# Reshaping a three-helix binder for the ATP synthase delta subunit

## The surface under the binder

The target is the F-type ATPase subunit delta from a green alga of the class Trebouxiophyceae, part of the machinery that joins the enzyme's catalytic head to its membrane portion. The starting binder covers a mostly helical surface where oily side chains lie among acidic ones, with a lone lysine near one edge and stretches of exposed backbone that can accept or donate hydrogen bonds. A binder here has to fill greasy hollows while answering the surrounding charge.

The binder is a 68-residue minibinder with three helices, the first two of which do most of the work. Both the structures and the outcomes below are computed, not measured: a model generated each interface, and its binding was predicted by scoring it.

Target sequence: MSTEYDLVGSSYANALVNLAQEKNVLEEVHADVDALQSMFNDNQGLKDLLFNPCVAVEKKNEVLKSLGKEAGLNQYTINFLGLLLQQDRMMAIETIFTAFELQYCRLTDTQVATVRSAVKLEQEQQFLIAKKLQELCGAKNIKVKPVIDESLIAGFIVEFGSSQIDLSVKGQLDKITAELQSAPAYA

Starting binder sequence: PSDDDEDDEEAVEIIREALRAAGQPADEETARAYLQMAKDYRRLRELYREYGLKSPSALRRLLERARQ

Co-folded model of the target and the binder:
Amino acid sequence: MSTEYDLVGSSYANALVNLAQEKNVLEEVHADVDALQSMFNDNQGLKDLLFNPCVAVEKKNEVLKSLGKEAGLNQYTINFLGLLLQQDRMMAIETIFTAFELQYCRLTDTQVATVRSAVKLEQEQQFLIAKKLQELCGAKNIKVKPVIDESLIAGFIVEFGSSQIDLSVKGQLDKITAELQSAPAYA
Amino acid sequence: PSDDDEDDEEAVEIIREALRAAGQPADEETARAYLQMAKDYRRLRELYREYGLKSPSALRRLLERARQ
């Protein structure tokens, strides 16, 4: 069952990546996927609506077109969502987007940093973590992926490649300040 | 702006019909919140492109600070 979702997710994700590359809109479609994931995370009612089998496919598609237009989504992204509805694959959307992000990161040399914490990290904390990791690794792109892990007692852990780092906001602000004071002049 | 207002009202009704079909609260305020969410993400995308930031959360923070 999860294996079937993984295969379906990879197939649809590969198709979207290939289309986006062919039409030279990969960055635009990636931004669309990011926005959709955020909308689904911020609005459980929207997810419930889209996953409800009692709602006609046509009504779901009308909602997605309306929200997509207002969010400025690329037409290829909107059409892709319509395809998922027609194929009865909307339930796999989160798996599909996860596979898309993986492919995108491979293509663009983007490093993903998973930040596990017992409580939800504030956006300011996530920004500081991303900025610090970008400075430490020299990577062109860093994407922070926050995950709540109630098994943690306190603090947060950053998983970056094969490394784990215990980050406190205060400790990292102090380190960033010290690094900026000792950094060479910018070229 | 009159085209934007008509599109908004059409989108609100589309969302309300779908919410009713799902048995969810379908009041105008709920439907407008969906629409406003989409508009907010559009604004964040525009700022992301302009500033070259890597994270939508960082862009949202900048926008919130700009409004204060």

## Helix 1 and the middle of helix 2

The first round combined I14F, Y34F and L35I. Predicted binding was essentially unchanged, and the starting binder remained the working design. Binder Tyr34 had packed on the target's Asn43 and Leu46 and hydrogen-bonded to the backbone of Leu46. Phe34 lost that bond but also reached Gly45 and Leu67, while Phe14 kept Glu62 but not Val63, and Ile35 still met Glu70. Added nonpolar contact may have offset the lost hydrogen bond.

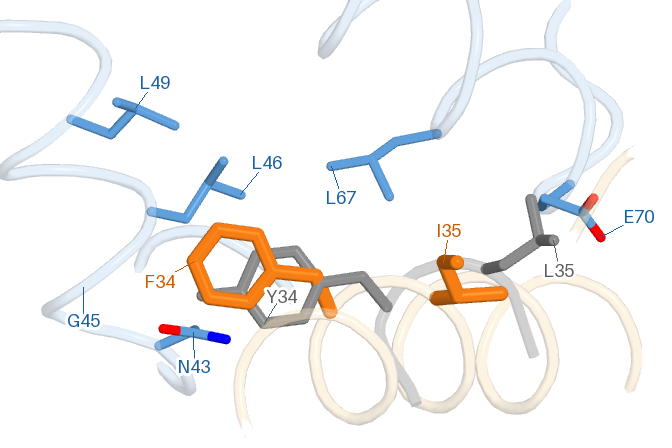
Y34F and L35I near the target's Asn43, Gly45, Leu46, Leu49, Leu67 and Glu70, with old side chains gray, new ones orange and target residues blue. Throughout, dashed lines are the polar contacts of just the one model drawn; the discussion ignores those that don't recur across predictions.

The next round brought I14V, E17Q and A38E together, and it scored far below the working design, which was kept. The model no longer settled on a binding arrangement, so only the earlier contacts can be discussed. Binder Glu17 had formed a salt bridge with the target's Lys59, which neutral Gln cannot do. Ala38 had packed on Leu67, Glu70 and Ala71, where Glu would bring negative charge close to Glu70. Either change could have contributed.

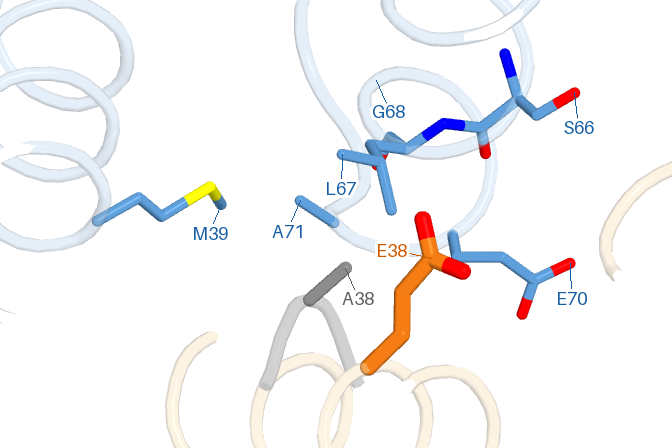
A38E, laid onto the earlier design's pose, beside the target's Met39, Ser66, Leu67, Gly68, Glu70 and Ala71.

Q24H, L35H and K39Y followed as a set. Predicted binding dropped sharply, so the set was discarded. Again no reliable interface emerged. Binder Gln24, in the loop after helix 1, had hydrogen-bonded to the backbone of the target's Gly45 and Leu49, while Leu35 and Lys39 had both packed on Glu70. Replacing oily Leu35 with polar His is one plausible cause, but the three mutations cannot be separated.

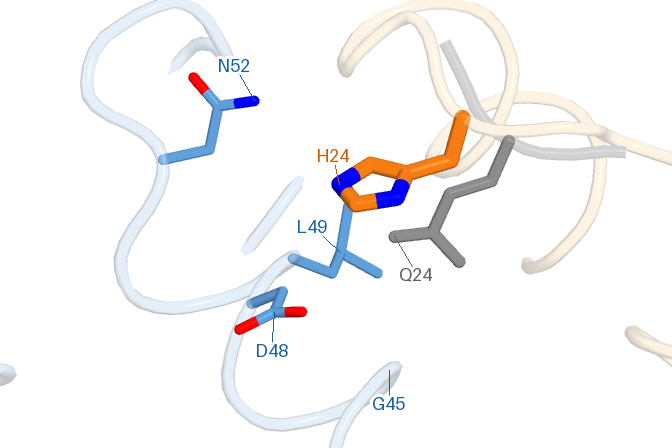
Q24H near the target's Gly45, Asp48, Leu49 and Asn52.

A38N was then tested alone. It was predicted to be strongly deleterious, and the working design stood. Here the loss belongs to a single mutation: small, nonpolar Ala38 had sat against the target's Leu67, Glu70 and Ala71, and with Asn the modelled interface was no longer dependable. A larger, polar side chain probably suits this tight, partly oily spot poorly.

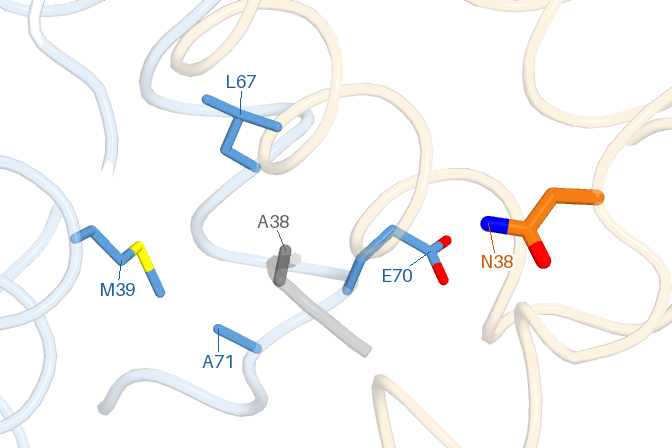
A38N, laid onto the earlier design's pose, facing the target's Met39, Leu67, Glu70 and Ala71.

## The lower helix 2, the loop and helix 3

M37V, R45T and K54W came next, scoring far below the working design, which did not change. Binder Met37 had packed on the target's Met39 and Asn43. Arg45 had paired with Asp32 and hydrogen-bonded to the backbone of Ala71 and Gly72, while Lys54 made only light contact with Asn141 and Ile142. No trustworthy pose replaced these. Thr45 carries no charge to pair with Asp32, a likely but unproven contributor.

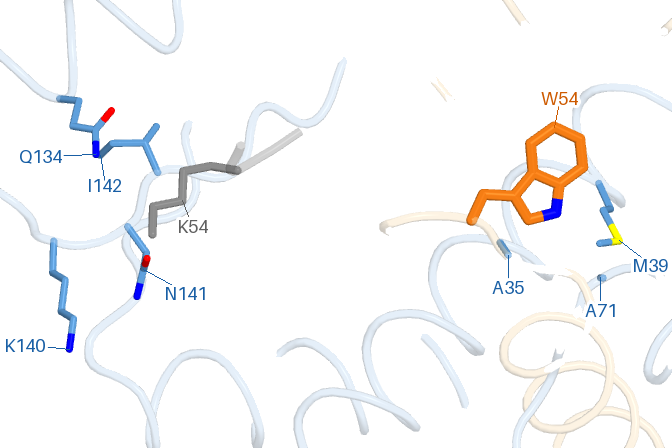
K54W, laid onto the earlier design's pose, among the target's Ala35, Met39, Ala71, Gln134, Lys140, Asn141 and Ile142.

The following round held one mutation, E64L, on helix 3. It was predicted to be neutral and was not carried forward. Neither Glu64 nor Leu64 made lasting contact with the target, which fits the flat result: even a swap from charged to oily matters little where nothing is touched.

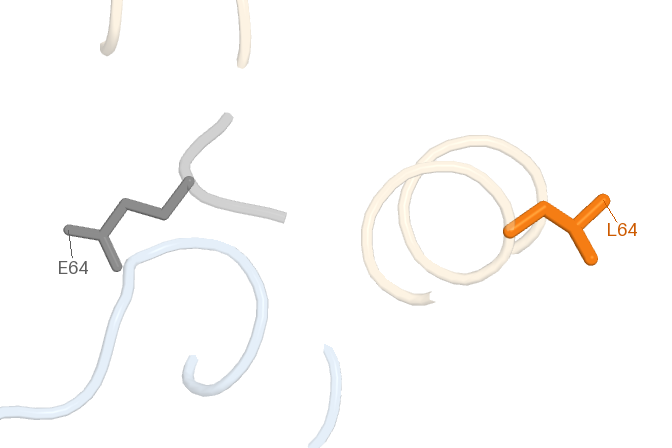
E64L on helix 3, with the old binder laid onto the new pose and no target residue close enough to draw.

I15V, A21R and R60L were introduced together. Predicted binding was greatly reduced, leaving the working design in place. Binder Ala21 had packed on the target's Val55; Ile15 had brushed Val63 and Leu67, and Arg60 had grazed Asp42. The model found no convincing arrangement for the new version. Arg21 puts a long, charged chain where a small, nonpolar one had fitted, perhaps the most disruptive of the three.

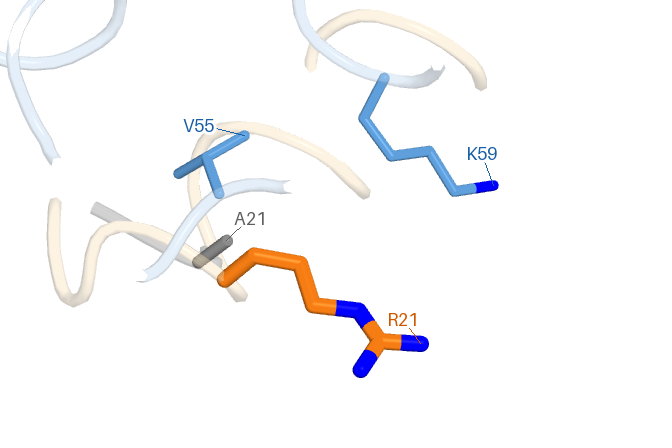
A21R beside the target's Val55 and Lys59.

D7V, I14L and R42Y made up the next set, which was predicted to be highly deleterious and went no further. Binder Arg42 had hydrogen-bonded to the backbone of the target's Lys69 and packed on Glu70, Ala71 and Gly72. Ile14 had covered Glu62 and Val63, and Asp7 had lightly touched Lys69. With the pose now uncertain, blame cannot be assigned, though Tyr42 does give up a positive charge next to Glu70.

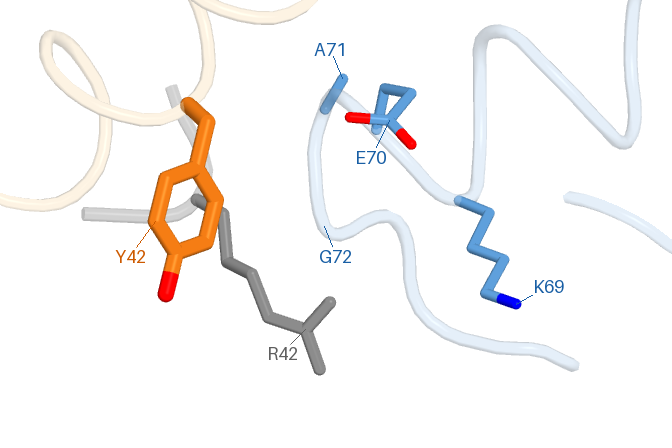
R42Y near the target's Lys69, Glu70, Ala71 and Gly72.

## Position 34 and its neighbors

Y34W was tried by itself. Predicted binding improved, and Trp34 became part of the working design. The old Tyr had packed on the target's Asn43 and Leu46 and bonded to the Leu46 backbone. Trp gave up that bond, gained a hydrogen bond to Asn43, and spread over Asn43, Gly45, Leu46, Leu49, Val63 and Leu67. Its larger aromatic surface probably fills this oily hollow better, even though binder Ala21 lost its packing on Val55.

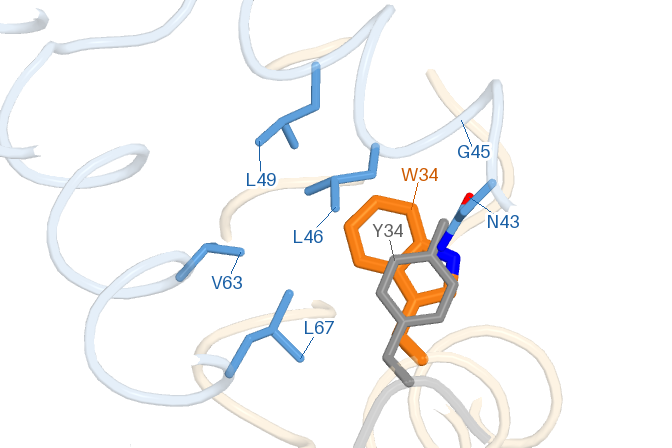
Y34W over the target's Asn43, Gly45, Leu46, Leu49, Val63 and Leu67.

E17D, Q24M and A66L were then added to the new working design. The result scored below it, and none was kept. Asp17 preserved the salt bridge with the target's Lys59, and position 66 touched nothing before or after. Met24 packed on Gly45, Asp48 and Leu49 but lost Gln24's hydrogen bonds to the backbone of Gly45 and Leu49. That loss is the likeliest explanation, though the round does not isolate it.

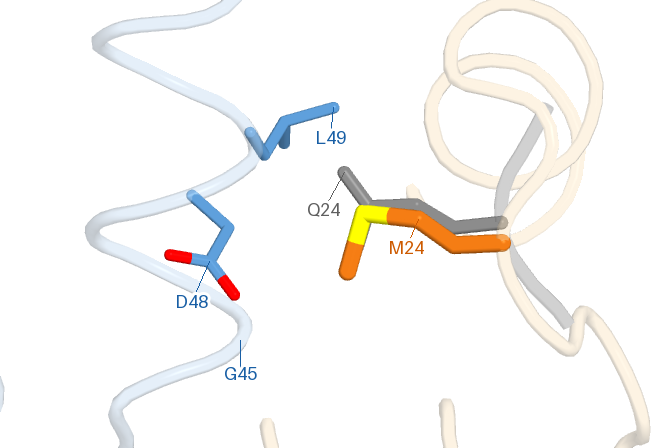
Q24M near the target's Gly45, Asp48 and Leu49.

I14L, W34Y and R65H were combined next. Predicted binding was greatly reduced, so Trp34 stayed. Restoring Tyr34 brought back its bond to the Leu46 backbone but lost the hydrogen bond to the target's Asn43 and much of the wider packing. Leu14 kept Glu62 and lost Val63; residue 65 had no steady contact either way. Less aromatic coverage fits the direction of the change, but the contacts do not fully explain its size.

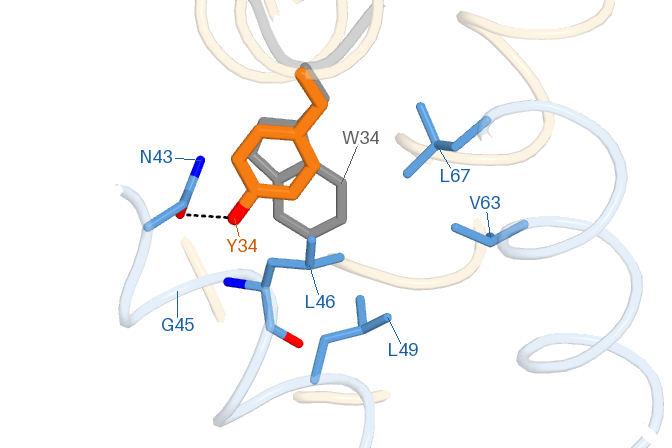
W34Y by the target's Asn43, Gly45, Leu46, Leu49, Val63 and Leu67.

## The basic residues of helix 2

L19K, R45E and R49K formed the next round. The set scored far below the working design and was dropped. Binder Arg45 had been paired with the target's Asp32 and Arg49 with Glu28, while Leu19 only skimmed Leu49. No firm interface was recovered. Lys49 keeps its positive charge, but Glu45 would set negative against negative at Asp32, a plausible source of trouble.

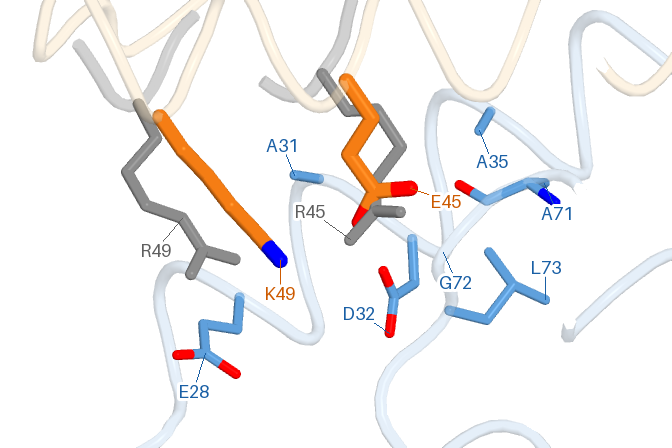
R45E and R49K, laid onto the earlier design's pose, near the target's Glu28, Ala31, Asp32, Ala35, Ala71, Gly72 and Leu73.

With L19Y, R42K and R65E, predicted binding again fell steeply, and the working design was retained. Lys42 still packed on the target's Glu70 and Ala71, and also on Gly72, but lost Arg42's hydrogen bond to the Lys69 backbone. Elsewhere, binder Ala22 lost a backbone hydrogen bond to Asn52, and Gln24 lost its bond to the Gly45 backbone. Positive charge alone apparently did not replace what Arg42 offered, though Tyr19 may share the responsibility.

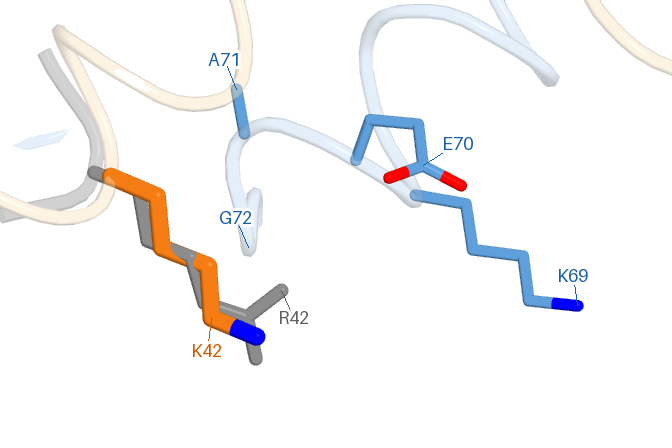
R42K beside the target's Lys69, Glu70, Ala71 and Gly72.

The next three mutations were E17D, Y51K and L59S. Predicted binding improved, and all three joined Trp34 in the working design. Asp17 kept the salt bridge with the target's Lys59. Lys51 packed on Phe127, where Tyr51 had made no stable contact, and residue 59 remained free of the target. The binder's pose also shifted, so the new contact with Phe127 may have helped, but the gain cannot be credited to any one mutation.

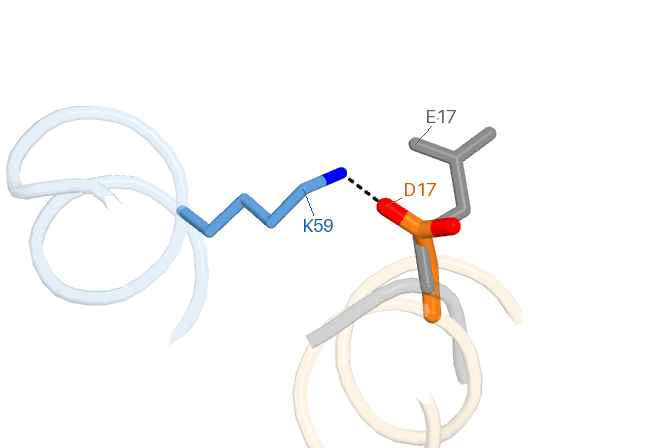
E17D next to the target's Lys59.

A22G, K39P and R45Y were tried on that version. The trio was predicted to be strongly deleterious and was rejected. Binder Arg45 had packed on the target's Ala31, paired with Asp32 and bonded to the Gly72 backbone; Ala22 and Lys39 had made only slight contacts. The modelled pose became unreliable. Tyr45 cannot supply the lost charge, but Pro39 is also a suspect, since proline tends to disrupt the middle of a helix.

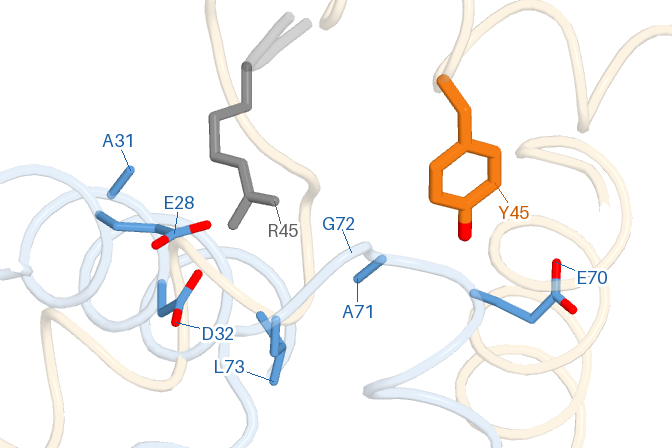
R45Y, laid onto the earlier design's pose, near the target's Glu28, Ala31, Asp32, Glu70, Ala71, Gly72 and Leu73.

## The start of helix 1 and the outer edges

A11I was a single mutation near the start of helix 1. Predicted binding stayed about level, and Ala11 was kept. Ala had merely grazed the target's Ser66, whereas Ile packed on both Ser66 and Glu70. An oily side chain against a polar and a charged residue may gain little, despite the extra contact.

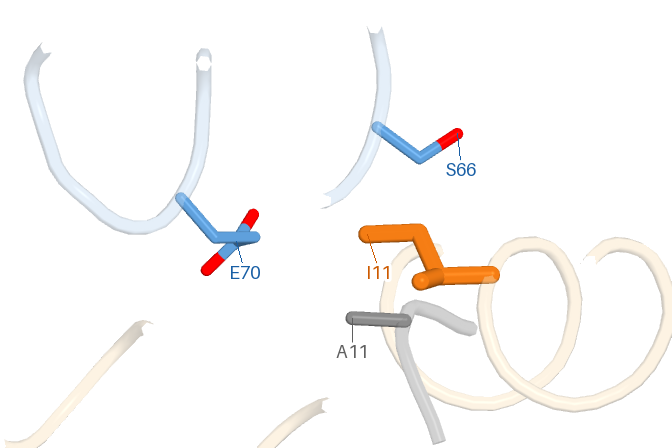
A11I facing the target's Ser66 and Glu70.

I14A, M37L and A58L were tested together. They scored below the working design, which was left as it was. Ala14 only skimmed the target's Glu62, Val63 and Ser66, and Leu37 held Met39 and Asn43 more loosely than Met had. Ile15 gained packing on Val63, and Arg45 a bond to the Ala71 backbone, evidently without making up the difference. Lost side-chain bulk at positions 14 and 37 is a reasonable joint explanation.

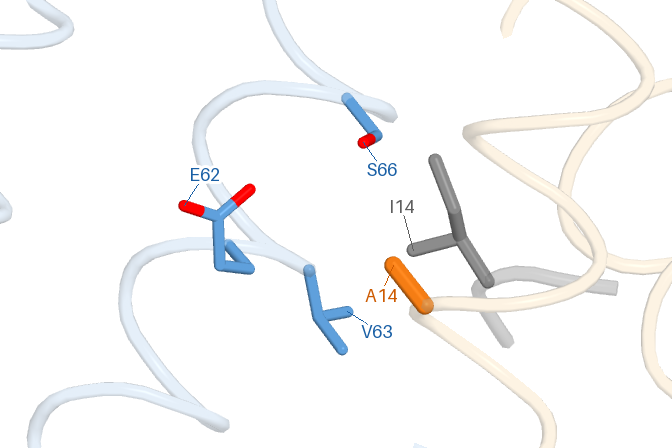
I14A near the target's Glu62, Val63 and Ser66.

A58G, L62N and A66L were the last set. Predicted binding was practically unchanged, so the working design kept its original residues there. Asn62 picked up faint contacts with the target's Lys120, Leu121, Gln123 and Gln126, Gly58 retained only a touch on Ser38, and Leu66 met nothing. Such weak contacts at the edge would be expected to matter little.

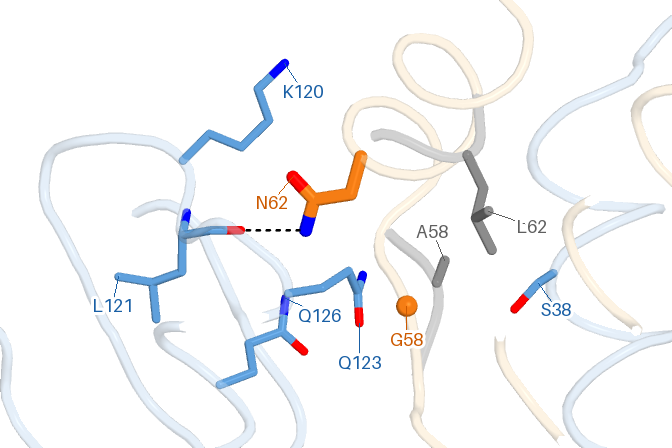
L62N and A58G, with the old binder laid onto the new pose, near the target's Ser38, Lys120, Leu121, Gln123 and Gln126.

The best design overall was therefore the one carrying Y34W, E17D, Y51K and L59S, with predicted binding better than the start.

Final binder sequence: PSDDDEDDEEAVEIIRDALRAAGQPADEETARAWLQMAKDYRRLRELYREKGLKSPSASRRLLERARQ

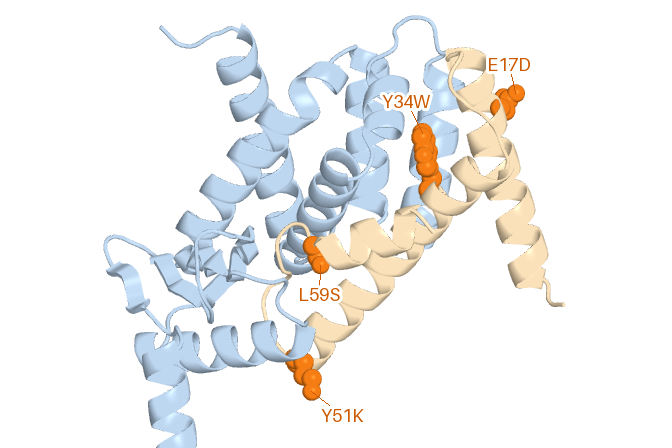
The whole final complex, with the target pale blue, the binder pale orange and the side chains that differ from the start shown as orange spheres.

## What this target wants from a binder

The predictions favor a broad aromatic side chain at binder position 34, above the target's Asn43, Leu46 and Leu67. Trp, tested alone, was the clearest single gain. Position 38 calls for something small and nonpolar: Asn alone was very costly, and Glu appeared in a set that failed as badly.

Position 45 appears to need Arg, opposite the target's Asp32; Thr, Glu and Tyr all coincided with large losses, though always alongside other mutations. Arg also looks preferable at 42, where neither Tyr nor Lys came through well in mixed sets. At position 17, an acid suits Lys59, and Asp maintained that pairing in both a weaker and a stronger set. Gln24 seems worth keeping for its bonds to the target's backbone.

Position 14 tolerated Phe in one set, while sets with Val, Leu or Ala lost ground, so no simple size rule holds. Met37 is best left alone on present evidence. Lys51 against Phe127 is promising but unisolated. Positions 11 and 64 seem permissive, at least to the single changes tried. Above all, the predictions advise against polar groups at 38 and against giving up positive charge at 45.